# Shaping a nanobody against a Prochlorococcus DUF1651 protein

The target was a DUF1651 domain-containing protein from Prochlorococcus, possibly just one domain of it.

Target sequence: MNHFLINSNRSEVRRFTENRDSEDQFNKYVFIDNGKIVGYLGKEPPLLQKREEFKLEEAREIWKKLISQGWQRTDLFDEKPSD

Starting nanobody: QVQLQESGGGLVQAGESLRLSCAASGGTFSRYYMGWFRQAPGKEREFVASIYWRSGSTYAMDFVKGRFTISRDNSKNTLYLQMNSLKPEDTAVYYCAAMRELGVLDTANGYDYWGQGTQVTVSS

A model of the two together, with the target as the first chain:
Amino acid sequence: MNHFLINSNRSEVRRFTENRDSEDQFNKYVFIDNGKIVGYLGKEPPLLQKREEFKLEEAREIWKKLISQGWQRTDLFDEKPSD
Amino acid sequence: QVQLQESGGGLVQAGESLRLSCAASGGTFSRYYMGWFRQAPGKEREFVASIYWRSGSTYAMDFVKGRFTISRDNSKNTLYLQMNSLKPEDTAVYYCAAMRELGVLDTANGYDYWGQGTQVTVSS
């Protein structure tokens, strides 16, 4: 399941995704993808450029910090069936 | 099934230009990034440039900015890479690749389809 945060001026996004392929049985890891809004919202997907990996606890702290800075959760970019 | 086929590679001298083509077939690409990676001997594939097919928006790495231009022809389902001012360090196999939207652009692991590659060799 992907979770998106978008900043207050709608120029940037962050996508949080569980790393299900980790070999570490004792820790959970999360990818955070850094992205830009590159068109009219809902018309073009965000450009996801850089992927970083964090332990779950670190990713939760990053999420909280972004929320405190005014980022909001959005479902505008949730995956849809390809037809 | 999706197929990507590159052409246009070859041997050129430093400072010269080449144009690569990638013909795409067997699928619908409107929600795909289509782009180019390259792989020099002994190195990993590196992202060069891509285009989001539906909009035509382009994205390129800094090391080729100003020298390489990516473009497309919707009527021919063909992707192009115009390479100008070639340097010996541009020597590599160039791969056409396609990735559905919401993939991470500069990471090869996210690309669903790959061509066979075309060799570009730039002599000094």

All structures and binding outcomes here are computed predictions, and none has been tested by experiment.

## The CDR2 and CDR3 contacts

We began with S57H, R100K and V104D in the nanobody, numbered sequentially along the chain. S57 had hydrogen-bonded to the target's E44, R100 had no lasting contact, and V104 lay against target D33, Q49 and R51. Predicted binding fell sharply, and no reliable pose emerged. Placing an aspartate beside the target's D33 may have caused repulsion, though the other mutations could share responsibility.

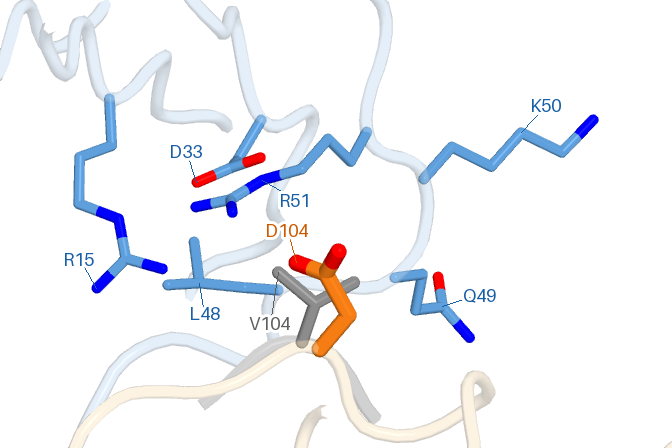
V104D, laid onto the earlier pose near target D33, Q49 and R51, with the old side chain gray, the new one orange and target residues blue. Throughout, dashed lines are the polar contacts of just the one model drawn; only those that persist from model to model count as bonds in the text.

Next came Y52S, R100P, L102G and L105Y. Y52 had rested on target E44 and P45, and L102 on P45 and P46, with a backbone hydrogen bond to R15. L105 touched target L47 and paired backbones with L48. Predicted binding was greatly reduced, leaving no trustworthy pose. Several nonpolar contacts changed together, and proline may also have constrained CDR3.

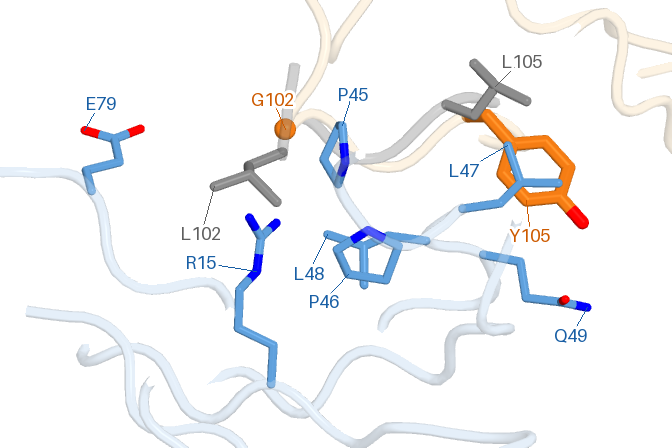
L105Y and L102G beside target R15 and P45 through Q49.

The third candidate combined R54F, R100G, L102Y and V104E. Besides the three CDR3 positions we have met, it altered R54, which hydrogen-bonded to the backbone of target K43. Predicted binding was reduced, and the placement was uncertain. Phenylalanine cannot supply that side-chain bond, and position 104 again carried an acid.

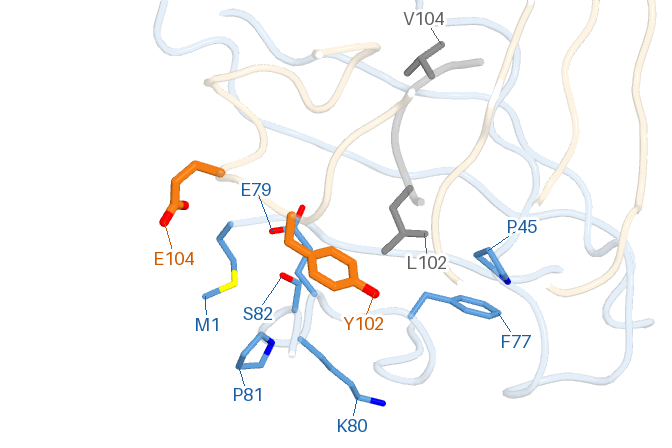
L102Y and V104E, laid onto the earlier pose, with target P45, F77 and E79.

S55Y, Y59W, V104Q and L105V followed. S55 and Y59 had both hydrogen-bonded to target E44, with Y59 also touching L47, while V104 and L105 lay along the target's L47–R51 strand. The result was reduced predicted binding without a settled pose. Glutamine and a shorter valine perhaps fitted that strand less well.

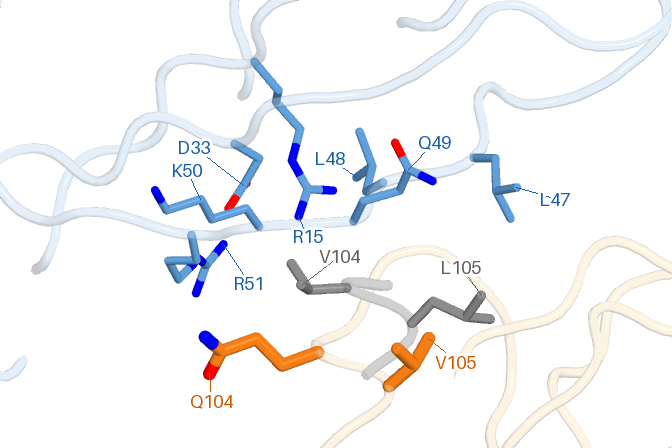
V104Q and L105V against target D33 and L47 through R51.

Then consider Y52I, Y59F, R100K and L102Y. The outgoing Y52 and L102 shared target P45, Y59 bridged E44 and L47, and R100 had no regular partner. Predicted binding improved, making this the best design so far, and all four mutations were kept.

I52 retained target P45, F59 moved onto Q49, and K100 stayed clear. Y102 preserved the leucine's contacts and reached target F77 and E79, hydrogen-bonding to the F77 backbone. Elsewhere, nanobody Y33 gained a bond to the backbone of target P46, and V104 and L105 added strand contacts. Better seating along the strand may explain the gain, but no mutation was isolated.

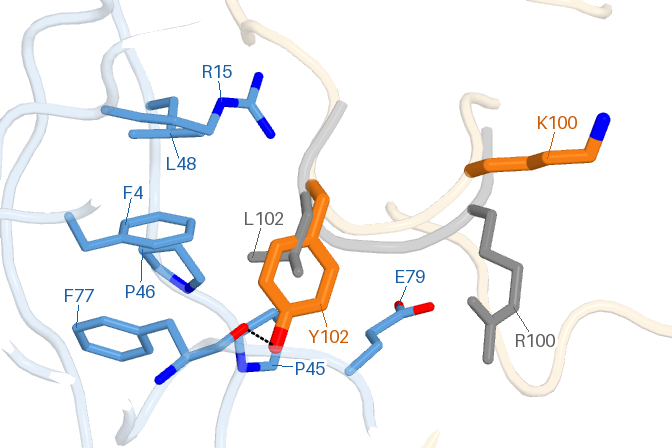
L102Y and R100K, with target R15, P45, P46, F77 and E79.

## CDR3 along the target strand

On that background we tried Y102M, G103V, L105A and D106E. Y102 had reached target F77, G103 grazed L48, and L105 covered L47 through Q49. D106 paired backbones with target Q49 and touched K50. Predicted binding dropped steeply, with no dependable pose. Alanine probably gave up packing, while valine may have restricted the loop at 103.

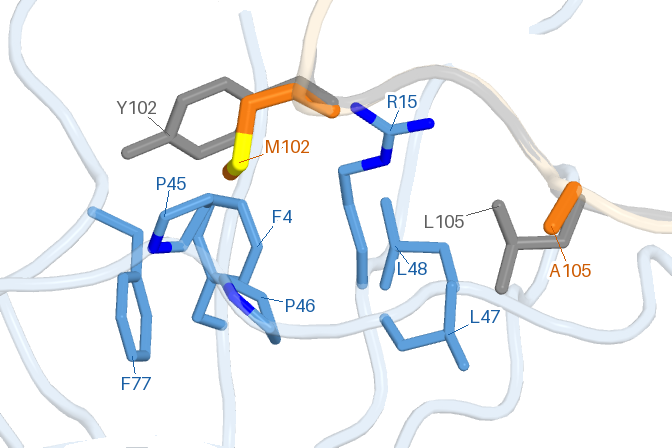
Y102M and L105A near target P45 through L48 and F77.

R54I, E101W, V104E and D106M came next. R54 had bonded to target K43, E101 touched P45, V104 sat among D33, L48, K50 and R51, and D106 lay along Q49 and K50. Here predicted binding was much reduced, and no convincing complex formed. Adding an acid near target D33 while removing one near K50 plausibly upset the charge pattern.

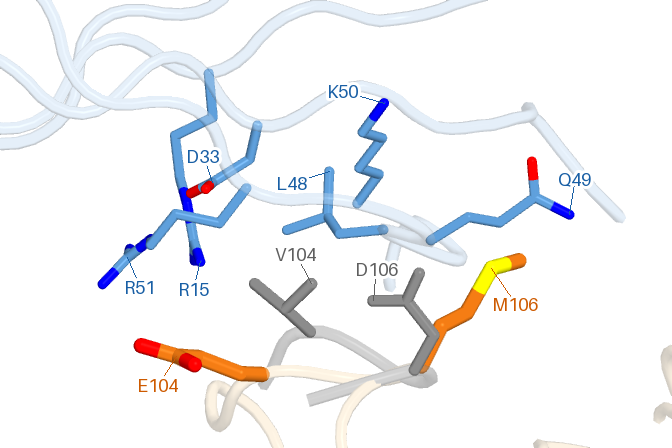
V104E and D106M, laid onto the earlier pose, by target D33, K50 and R51.

Now take a single mutation, G103N, at a glycine that only brushed target L48. Predicted binding was greatly reduced, and the pose became unreliable. So light a contact hardly explains this. More likely, the loop needed glycine's backbone freedom or had no room for a side chain.

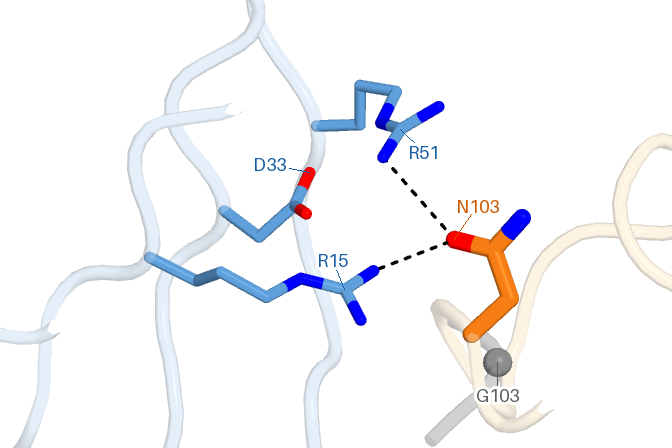
G103N with target R15, D33 and R51.

Another candidate carried S50Y, Y102W and G103R. Nanobody S50 had no persistent contact, Y102 spanned target P45 and F77, and G103 skimmed L48. A large reduction in predicted binding followed, with no secure placement. Losing the glycine may have been enough, although all three mutations added bulk.

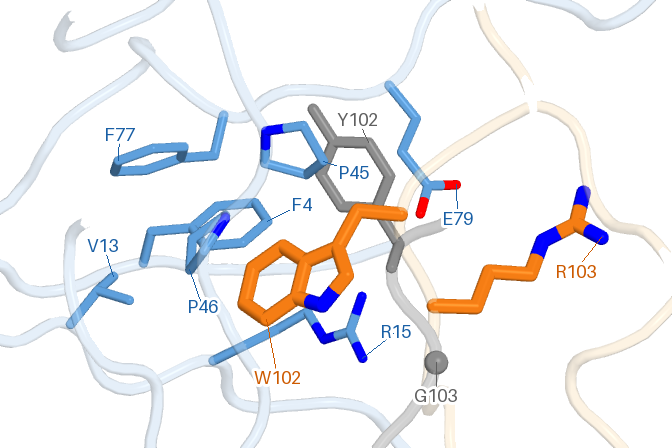
Y102W and G103R near target R15, P45, F77 and E79.

With S57V, V104Y and D106N, we changed the serine bonded to target E44 and two residues facing K50. Predicted binding was heavily reduced, and no clear pose remained. Valine lacks serine's hydroxyl, and tyrosine may have been too large for the space beside target D33 and R51.

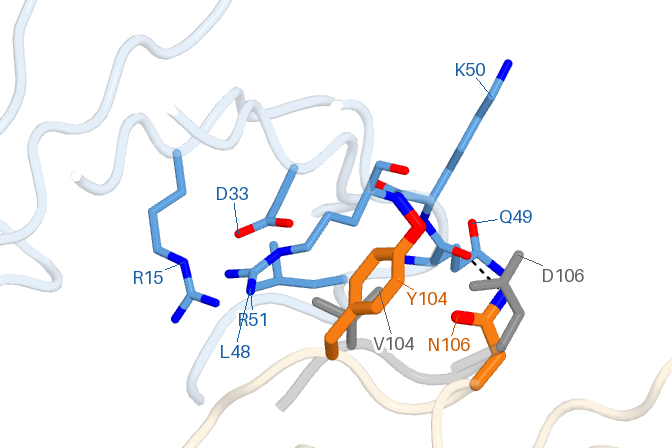
V104Y and D106N beside target D33 and L48 through R51.

## Around the target's E44 and P45

I52D alone replaced an isoleucine resting on target P45. That mutation greatly reduced predicted binding and left no credible pose. Aspartate is a poor partner for a proline ring, and nearby target E44 probably repelled it.

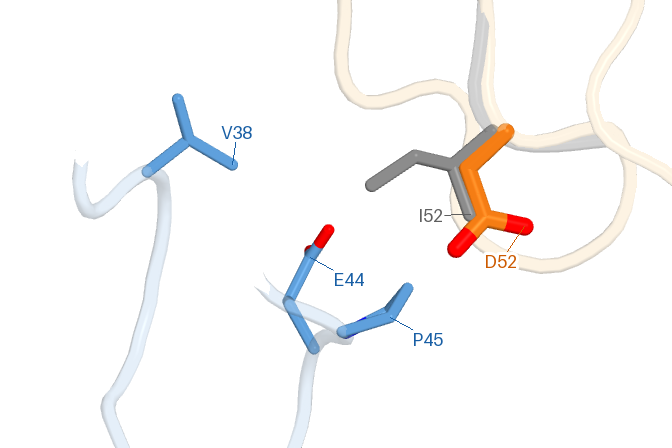
I52D, laid onto the earlier pose, with target V38, E44 and P45.

We then tested Y33S, S57Y, F59W and D106S. Nanobody Y33 had touched target P45 and L47 and bonded to the P46 backbone. S57 bonded to target E44, F59 rested on Q49, and D106 paired with Q49.

Predicted binding was reduced, and the nanobody sat differently. S33 lost steady contact, Y57 lay on target E44 and P45, and W59 met V38 and L47. S106 paired with target L48 instead of Q49. The new aromatic contacts apparently did not compensate for losing Y33 and shifting the backbone pairing.

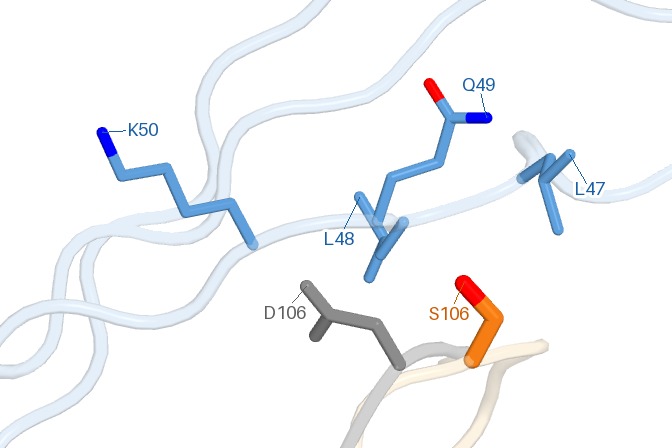
D106S alongside target L47 through K50.

Y33R, S57N, Y102W and L105F also addressed this region. Y33 and L105 had shared target L47, S57 bonded to E44, and Y102 covered P45 and P46. Predicted binding declined sharply, without a reliable pose. A charge at 33 and larger rings in CDR3 may have disturbed this nonpolar patch.

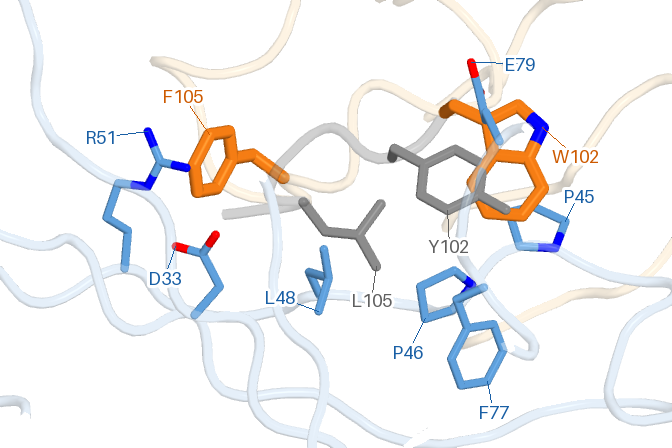
Y102W and L105F, laid onto the earlier pose, near target P45, P46, L48 and F77.

## The CDR3 flanks

Y102R exchanged the tyrosine that touched target P45, P46, F77 and E79 and bonded to R15 and F77. Predicted binding was improved, and this became the best design so far. R102 kept both hydrogen bonds and target P45 but shed the other packing. Nanobody Y33 also lost its bond to target P46, and E101 left P45. The contacts do not explain the gain, though a positive charge near target E79 might have helped.

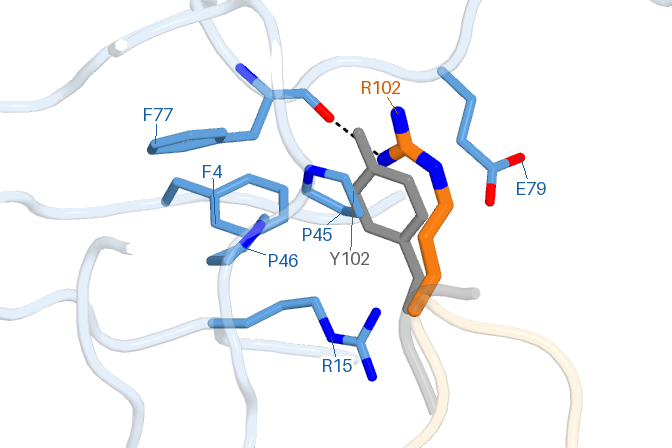
Y102R among target R15, P45, F77 and E79.

With R102 in place, we made D106N. The aspartate had paired backbones with target Q49, touched K50 and bonded to the R51 backbone. This small chemical change reduced predicted binding. N106 kept all those contacts, but nanobody F59 left target K50, and R102 lost P45 and F77. The negative charge probably helped hold the loop beside the basic K50 and R51.

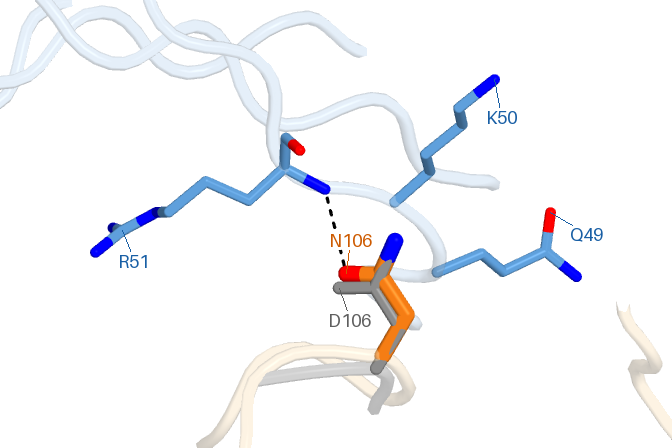
D106N next to target Q49, K50 and R51.

F59T, R102G and T107Y were introduced together. F59 had rested on target Q49 and K50, R102 engaged R15, P45 and F77, and T107 scarcely reached R51. Predicted binding improved, and all three were kept. T59 hydrogen-bonded to target Q49, Y107 lay against R51, and G102 only grazed R15 and L48. Added grip on the strand may have outweighed the losses at 102, although the contributions cannot be separated.

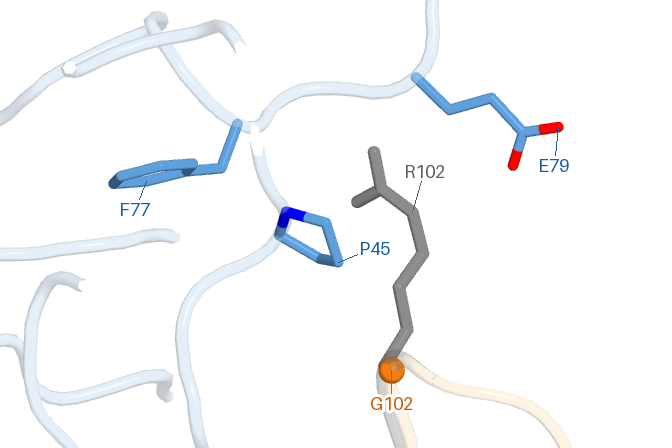
R102G with target P45, F77 and E79.

## What this target wants

That candidate was the best overall, differing from the start by Y52I, Y59T, R100K, L102G and T107Y. Its predicted binding was greatly improved over the start, with moderate confidence in the interface.

Final nanobody: QVQLQESGGGLVQAGESLRLSCAASGGTFSRYYMGWFRQAPGKEREFVASIIWRSGSTTAMDFVKGRFTISRDNSKNTLYLQMNSLKPEDTAVYYCAAMKEGGVLDYANGYDYWGQGTQVTVSS

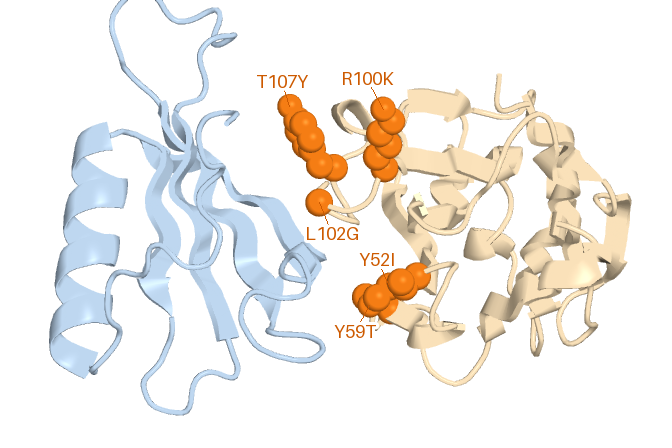
The whole final complex, with the target pale blue, the nanobody pale orange and side chains that differ from the start as orange spheres.

The predictions favored a CDR3 lying along the target's L47–R51 strand. Nanobody L105 and D106 paired backbones with target L48 and Q49, V104 fitted among D33, L48, K50 and R51, and Y107 covered R51. Around them, nanobody Y33 and I52 supplied nonpolar surface for target L47, T59 bonded to Q49, and R54 formed a salt bridge with E44. Position 102 was permissive, holding leucine, tyrosine, arginine and glycine in successive leading designs.

Single mutations gave the clearest guidance: the predictions favored keeping glycine at 103 and aspartate at 106, and avoiding an acid at 52. More tentatively, because those changes came in groups, they favored retaining Y33 and L105 and keeping acidic, polar or bulky side chains out of position 104.